Designing a Minibinder Against a GIY-YIG Domain Protein

The target is a GIY-YIG catalytic domain-containing protein from Burkholderiales, possibly just one domain of it. Its site is a helical face of hydrophobic side chains flanked by glutamates, together with a neighbouring strand and loop.

Target sequence: MTSSLPAHAALSPRRALVRQYKDSRPPAGVFALTNQTNGRVYVGGSLNLDGAMNRMRFELKMRSHRNKSLQQDWIAHGAEAFSFAVLDHIKERDDPLFDYAAELDSMLQLWREETPCHGDSGYNGDRP

The binder has 68 residues and meets this site with its second and third helices.

Starting sequence: SFKSLYEQIKEIIEKLISIAEKYKLSEKEKEEIRKIARILMKEIQDVENAEERQVLYGLLLILLKLIA

This is the structural model for those sequences.
């Protein structure tokens, strides 16, 4: 990202960087990890979708992911059996005080009901 | 608008309750309703008032639980 700072005399370098960083917020939303061999799905959400999916993939590859049934199927069917997809994004708002975490919680509950992912249908455990 | 979305979701809920007196929905019928719910999820995000959005998300969750 090429930085175009406002007039140097108006802002400190640190303040300019903070403002630029806040303006480039990572995507937030809901994703699915699907086991293509059996159709079982994991539905998750994050304020940083790319980071969350990368971390989950790394944990599964290292056999250290805390979701035991998902880890077991990953080992049994192999990484090629699984696909990640983003289900939805949280709409960005101009309000810096907008509560993205609250919106994520609502959206995640809805997507977990919309996409069967509990019990035999997936990896999200028992239906709440 | 809030009022328009509220009435749409309420109407679907009322129809689902009425149908339950007569027969069970097929998996194909449930999937069609889930597609409508996905559209509504996106439209609800455009509602500016946070309290109104939470009401609509709550109603939509009731709808989705009815077809679970």
């Amino acid at each position: 990202m090429t930085s175009s700072l406002p007039a140097h005399a108006a802002l400190s370098p640190r303040r300019a960087l903070v403002r630029q960083y806040k303006d480039s917020r990572p995507p937030a939303g809901v994703f699915a990890l699907t086991n293509q061999t059996n159709g079982r799905v994991y539905v998750g959400g994050s304020l940083n979708l790319d980071g969350a999916m990368n971390r989950m993939r790394f944990e599964l590859k290292m056999r250290s992911h805390r979701n035991k049934s998902l880890q077991q199927d990953w080992i049994a069917h192999g990484a090629e059996a699984f696909s990640f997809a983003v289900l939805d994004h949280i709409k960005e708002r101009d309000d810096p005080l907008f509560d993205y975490a609250a919106e994520l919680d609502s959206m995640l509950q809805l997507w977990r009901e919309e996409t069967p992912c509990h019990g035999d249908s997936g990896y999200n455990g028992d239906r709440p | 608008s809030f009022k328009s979305l509220y009435e749409q979701i309420k109407e679907i809920i009322e129809k689902l309750i009425s149908i339950a007196e007569k027969y069970k929905l097929s998996e194909k019928e449930k999937e069609e309703i889930r597609k409508i719910a996905r559209i509504l999820m996106k439209e609800i995000q455009d509602v500016e008032n946070a309290e109104e959005r939470q009401v609509l998300y709550g109603l939509l969750l009731i709808l989705l639980k009815l077809i679970a």

Structures and binding outcomes here all come from computation, not measurement. Each design changes binder residues in the current lead, which at first is the starting sequence.

What happens with lysine in place of Arg38, arginine in place of Lys42 and isoleucine in place of Ala68? In the second helix, Arg38 rests against target Trp111 and forms a salt bridge with target Glu114, while Lys42 pairs with target Asp88. The terminal Ala68 grazes the target's Glu113 and Arg127.

Result: Predicted binding is greatly reduced, and the binder cannot be reliably placed. Losing the broad, flat charged group of Arg38 may matter, but the changes cannot be separated.

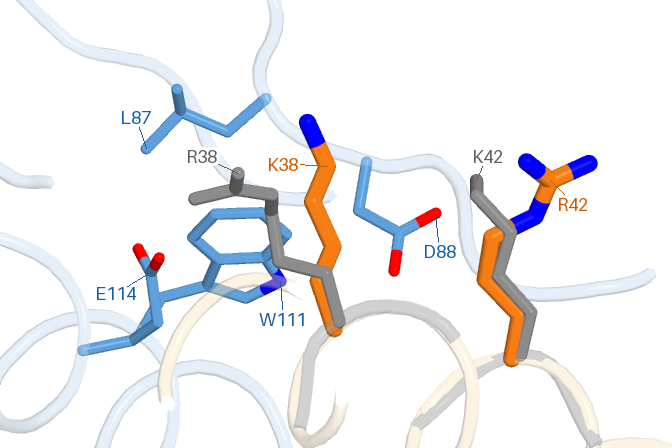
Lysine in place of Arg38 and arginine in place of Lys42, overlaid on the earlier pose near target Asp88, Trp111 and Glu114, with old side chains gray, new ones orange and target residues blue. Dashes in these pictures mark polar contacts in a single prediction; some don't hold up in repeat predictions, and the text doesn't count them.

What about alanine in place of Lys42 alone, removing the partner of target Asp88?

Result: This is predicted to boost binding and becomes the current lead. Ala42 makes no lasting target contact. The salt bridge seems dispensable, as exposed charge pairs often are, though the contacts do not explain the gain.

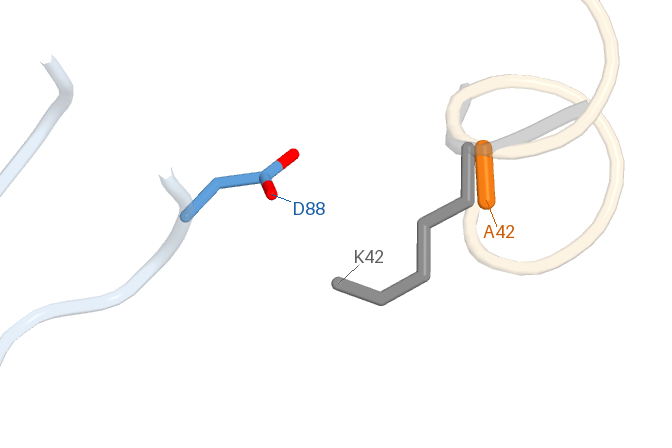
Alanine in place of Lys42, beside target Asp88.

In the third helix, Leu61 lies against the target's Leu110 and Glu113. How does phenylalanine in place of Leu61 fare?

Result: The design is expected to be a much weaker binder, with no dependable bound arrangement. The rigid ring may be too large for the space leucine fills.

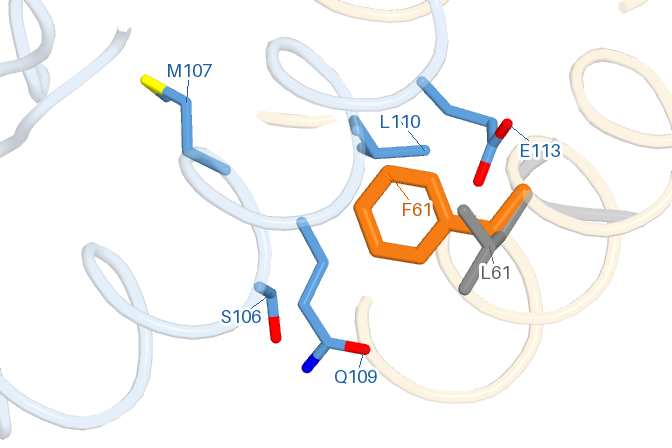
Phenylalanine in place of Leu61, overlaid on the earlier pose near target Gln109, Leu110 and Glu113.

On the same helix, Gln54 hydrogen-bonds to target Ser106. What follows from isoleucine in place of Gln54?

Result: It is predicted to bind far worse, and its placement is uncertain. Isoleucine cannot make that hydrogen bond, and its branching near the backbone may fit poorly where a flexible chain sat.

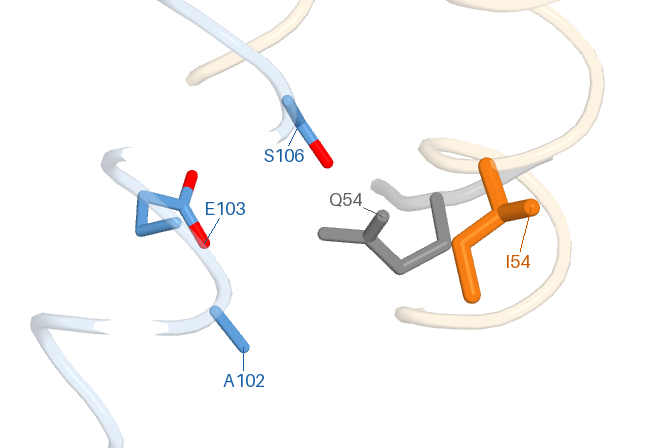
Isoleucine in place of Gln54, overlaid on the earlier pose near target Ala102, Glu103 and Ser106.

From the second helix, Gln45 hydrogen-bonds to the target backbone at His89 and Lys91 and touches target Met107, while its own backbone bonds to target Arg93. What does aspartate in place of Gln45 do?

Result: The change is predicted to be strongly deleterious, and no convincing complex emerges. Aspartate is shorter and lacks the amide's hydrogen-bond donor, so it probably cannot keep the links to the target backbone.

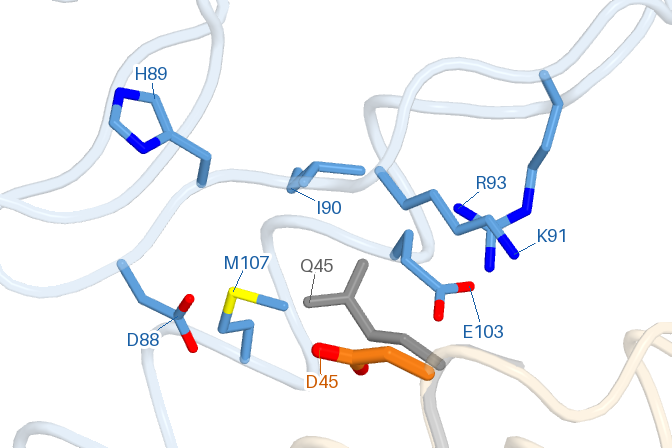
Aspartate in place of Gln45, overlaid on the earlier pose near target His89, Lys91, Arg93 and Met107.

Arg53, in the third helix, pairs with target Glu103 and touches target Phe98, but sits near the target's positive Arg93. What should we expect from glutamate in place of Arg53?

Result: Predicted binding is sharply reduced, with no trustworthy structure to inspect. A likely cause is that attraction to target Glu103 turns into repulsion.

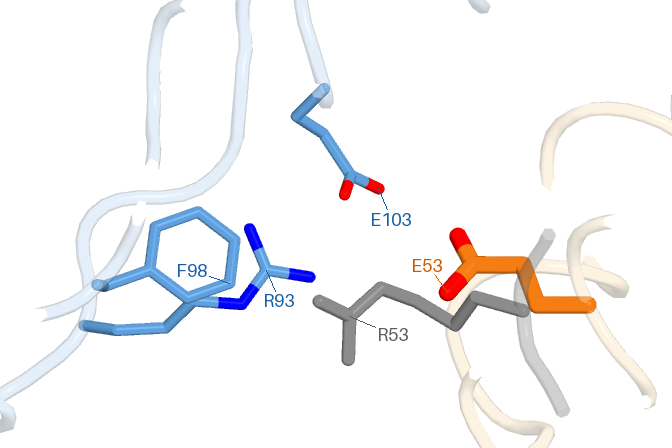
Glutamate in place of Arg53, overlaid on the earlier pose near target Arg93, Phe98 and Glu103.

Asp46, in the second helix, forms a salt bridge with target Lys91. What happens with alanine in place of Asp46?

Result: This is predicted to diminish binding greatly, leaving the binder without a clear position. Unlike the bridge at binder position 42, this one appears important, perhaps because it secures the target loop beside the binder's Gln45.

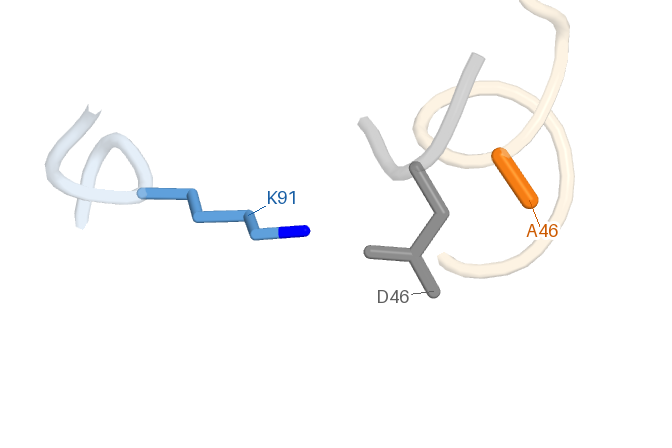
Alanine in place of Asp46, overlaid on the earlier pose near target Lys91.

What about serine in place of Ala68, where the chain's end brushes the target's Glu113 and Arg127?

Result: The design is expected to be a stronger binder and becomes the current lead. Ser68 only grazes target Glu113. Elsewhere, binder Gln45 settles against target Lys91, binder Glu31 no longer lies near the like-charged target Glu114, and some third-helix packing is lost. Any benefit may be indirect.

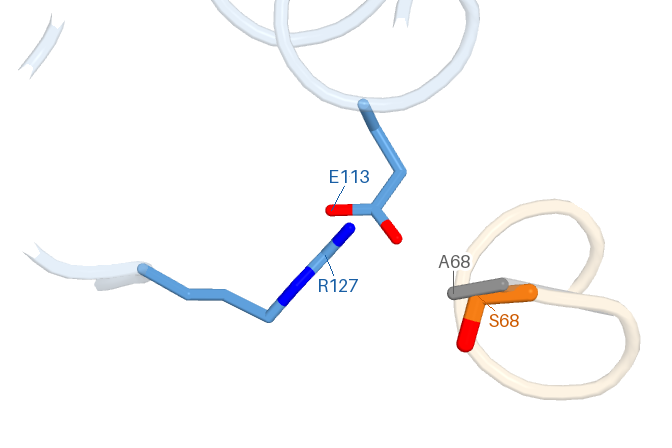
Serine in place of Ala68, with target Glu113 and Arg127.

Ala37, in the second helix, has no lasting contact with the target. How does valine in place of Ala37 fare?

Result: Predicted binding is improved, and the change is kept. Val37 also stays off the target, and binder Gln45 loses its contact with target Met107, so the interface offers no explanation. Valine might fill space within the binder.

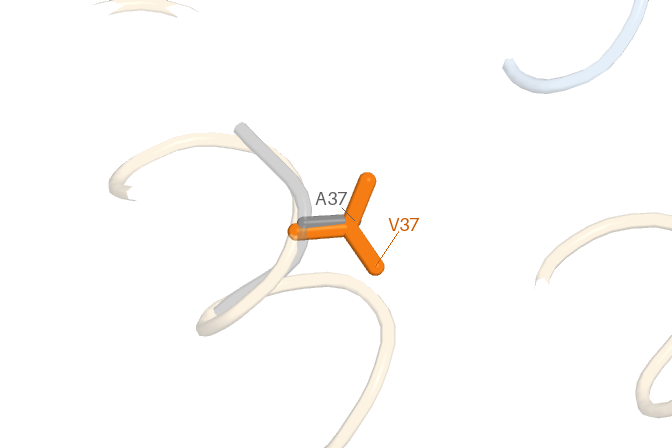
Valine in place of Ala37, with no target residue close enough to draw.

Tyr57, in the third helix, now lies against the target's Ser106 and Leu110. What does arginine in place of Tyr57 do?

Result: It is predicted to bind worse, so the current lead stands. Arg57 keeps that packing and adds a salt bridge to target Glu103 and a hydrogen bond to target Ser106. However, binder Gln54 loses its own bond to that serine, which may offset the gains.

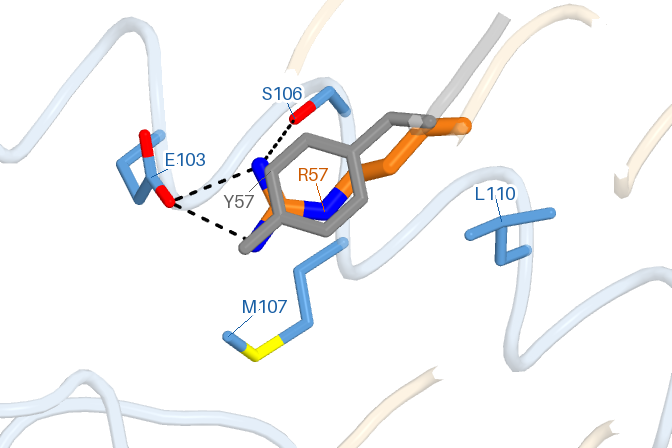
Arginine in place of Tyr57, with target Glu103, Ser106, Met107 and Leu110.

What if arginine in place of Tyr57 comes with methionine in place of Lys3 and lysine in place of Glu27? Neither Lys3, in the opening loop, nor Glu27, in the second helix, has a steady target contact.

Result: The combination is predicted to be beneficial and becomes the current lead. Arg57 makes the same contacts as before, but binder Gln54 now keeps its bond. Target Glu114 gains a salt bridge from binder Arg34 and packing from binder Leu64. Met3 and Lys27 stay off the target, so one or both presumably help indirectly, perhaps because Lys27 removes a negative charge from a helix facing an acidic site.

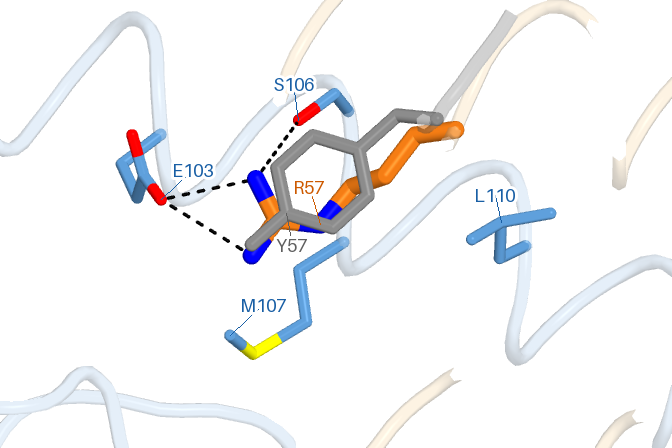
Arginine in place of Tyr57, near target Glu103, Ser106, Met107 and Leu110.

What comes of lysine in place of Glu21, lysine in place of Ala42 and methionine in place of Gln54? Glu21, in the first helix, and Ala42 make no lasting target contacts, while Gln54 bonds to target Ser106.

Result: Predicted binding is essentially unchanged, and the current lead stays. Lys42 bonds to the backbone of target Leu87 and touches the target's Asp88 and Trp111, while Met54 lies along the target's Glu103 and Ser106. Packing grows elsewhere, but binder Arg34 loses its salt bridge and binder Arg38 leaves target Trp111. Gains and losses may cancel.

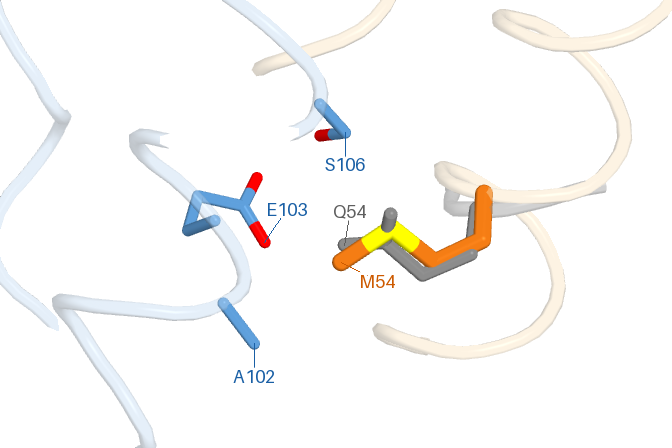
Methionine in place of Gln54, with target Ala102, Glu103 and Ser106.

Asn49 sits in the loop between the second and third helices, without a steady target contact. What about aspartate in place of Asn49?

Result: This is predicted to diminish binding. Asp49 also stays off the target, but binder Arg53 no longer rests on target Arg93 and binder Gln54 loses its bond to target Ser106. The altered loop may shift the third helix.

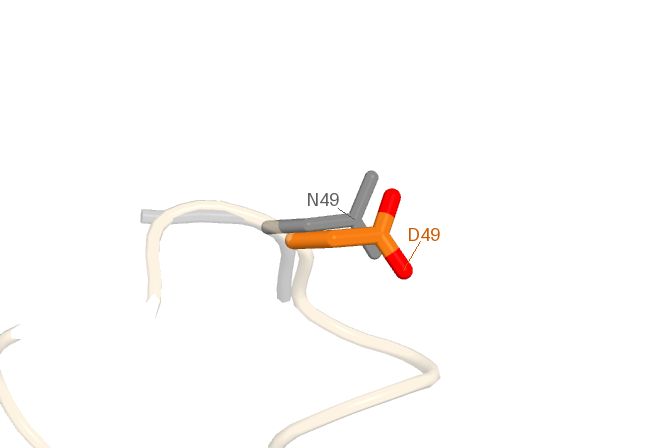
Aspartate in place of Asn49, with no target residue near enough to show.

What happens with arginine in place of Met41, arginine in place of Gln45 and glutamine in place of Arg57? Met41, in the second helix, covers the target's Leu110 and Trp111. Gln45 bonds to the target backbone and now to target Asp88, and Arg57 engages the target's Glu103, Ser106 and Leu110.

Result: The design is expected to be a far weaker binder and has no reliable placement. Charge on a hydrophobic patch, disrupted backbone bonds and a lost salt bridge could each contribute.

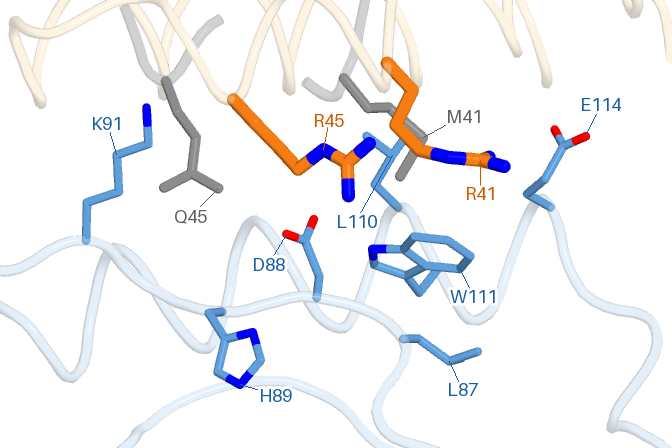
Arginine in place of both Met41 and Gln45, with target Asp88, His89, Lys91, Leu110 and Trp111.

How does glutamate in place of Arg53 fare in the current lead, where Arg53 rests on target Arg93 and shares target Glu103 with binder Arg57?

Result: It is again predicted to bind far worse. Glu53 forms salt bridges with the target's Lys91 and Arg93 but sits near the negative target Glu103, and the side chain of binder Gln45 loses its bonds to the target backbone. The new pairs apparently cannot repay those costs.

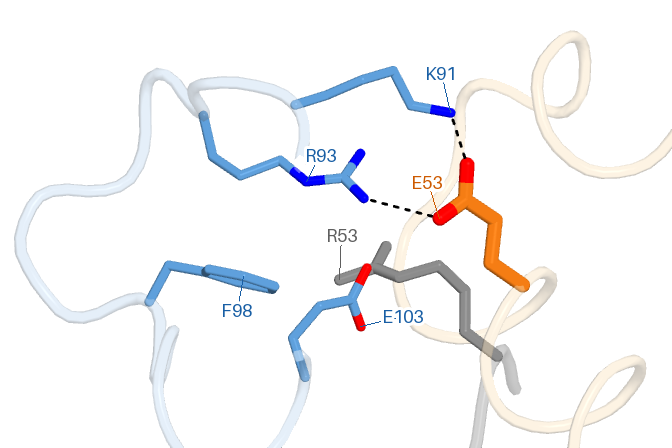
Glutamate in place of Arg53, with target Lys91, Arg93, Phe98 and Glu103.

Leu64, late in the third helix, leans on the target's Glu113 and Glu114. What does tyrosine in place of Leu64 do?

Result: Predicted binding is greatly reduced. Tyr64 keeps those contacts, reaches target Leu110 and hydrogen-bonds to target Glu114, but the binder's Leu61 and Lys65 lose their packing against target Glu113. The bulky ring may displace its neighbours.

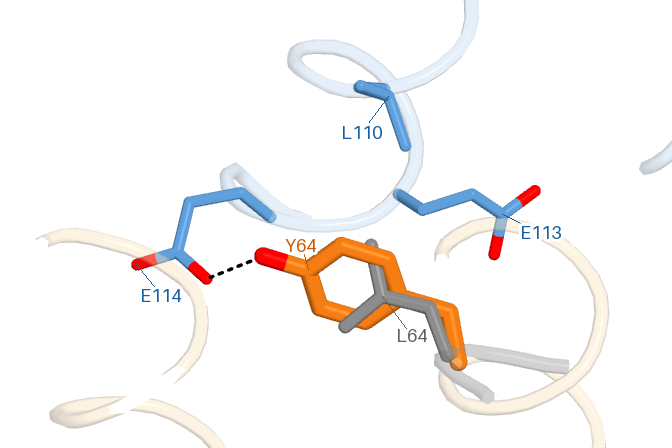
Tyrosine in place of Leu64, with target Leu110, Glu113 and Glu114.

What about glutamate in place of Gln45, tyrosine in place of Gln54 and alanine in place of Leu64? Gln45 holds the target's strand and loop, Gln54 bonds to target Ser106, and Leu64 meets the target's Glu113 and Glu114.

Result: Together they are predicted to be strongly deleterious, and no credible complex emerges. Glutamate would lose the amide's donor and put negative charge near target Asp88, but no single change can be blamed.

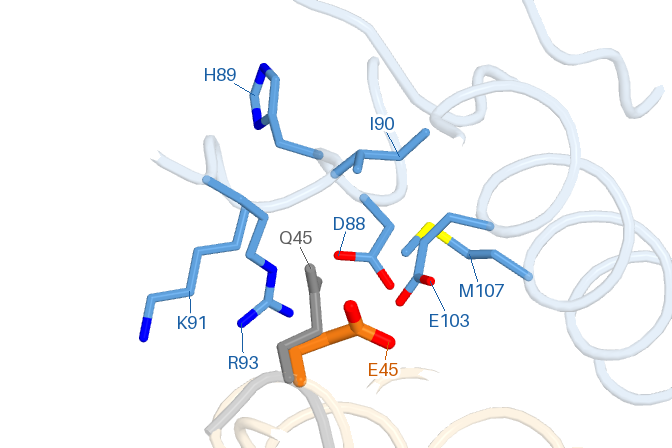
Glutamate in place of Gln45, overlaid on the earlier pose near target Asp88, His89, Lys91 and Arg93.

Leu60, in the middle of the third helix, touches target Leu110. What follows from valine in place of Leu60?

Result: The design is expected to be a weaker binder. Val60 still touches that leucine, but binder Gln54 loses its bond to target Ser106, and binder Arg53 moves its packing from target Arg93 to target Phe98. Valine, shorter and less suited to helices, may change how this helix sits.

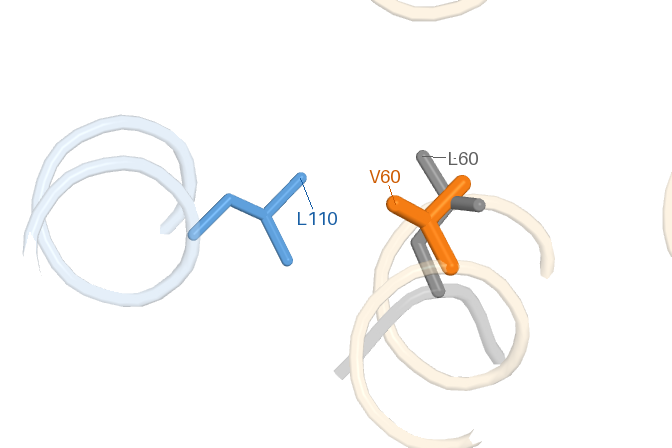
Valine in place of Leu60, with target Leu110.

The best design overall has methionine in place of Lys3, lysine in place of Glu27, valine in place of Ala37, alanine in place of Lys42, arginine in place of Tyr57 and serine in place of Ala68. It is predicted to bind far better than the starting design, and its interface is modelled with confidence.

Final sequence: SFMSLYEQIKEIIEKLISIAEKYKLSKKEKEEIRKIVRILMAEIQDVENAEERQVLRGLLLILLKLIS

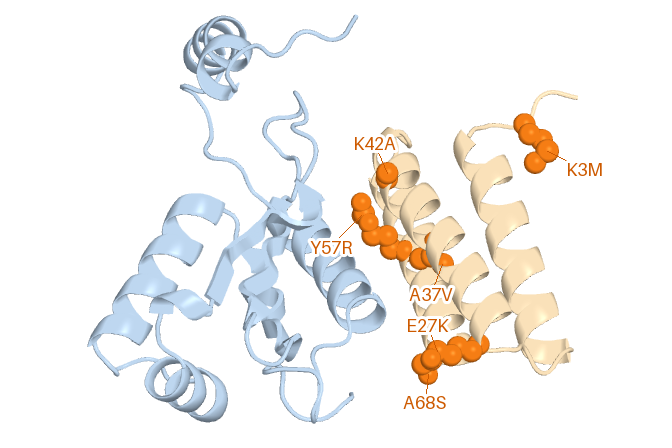
The whole final complex, with the target pale blue, the binder pale orange and side chains that differ from the start as orange spheres.

What, then, does this target want? Along its strand and loop, the predictions favor a neutral amide, binder Gln45, to bond with the backbone, and an acid, binder Asp46, to meet target Lys91. Over the target helix around Leu110, they favor the binder's Met41, Leu60, Leu61 and Leu64, hydrophobic but not aromatic. The surrounding glutamates call for positive partners: binder Arg53 and Arg57 for target Glu103, binder Arg34 and Arg38 for target Glu114, and binder Lys65 for target Glu113. Binder Arg57, however, is favored only in the company of the changes at positions 3 and 27. Binder Gln54 suits target Ser106, though methionine is tolerated there in one combination.

The predictions disfavor acids at binder positions 45, 49 and 53, alanine at 46, aromatic rings at 61 and 64, isoleucine at 54 and valine at 60. They favor keeping the central contacts intact while adjusting positions that have little or no contact with the target.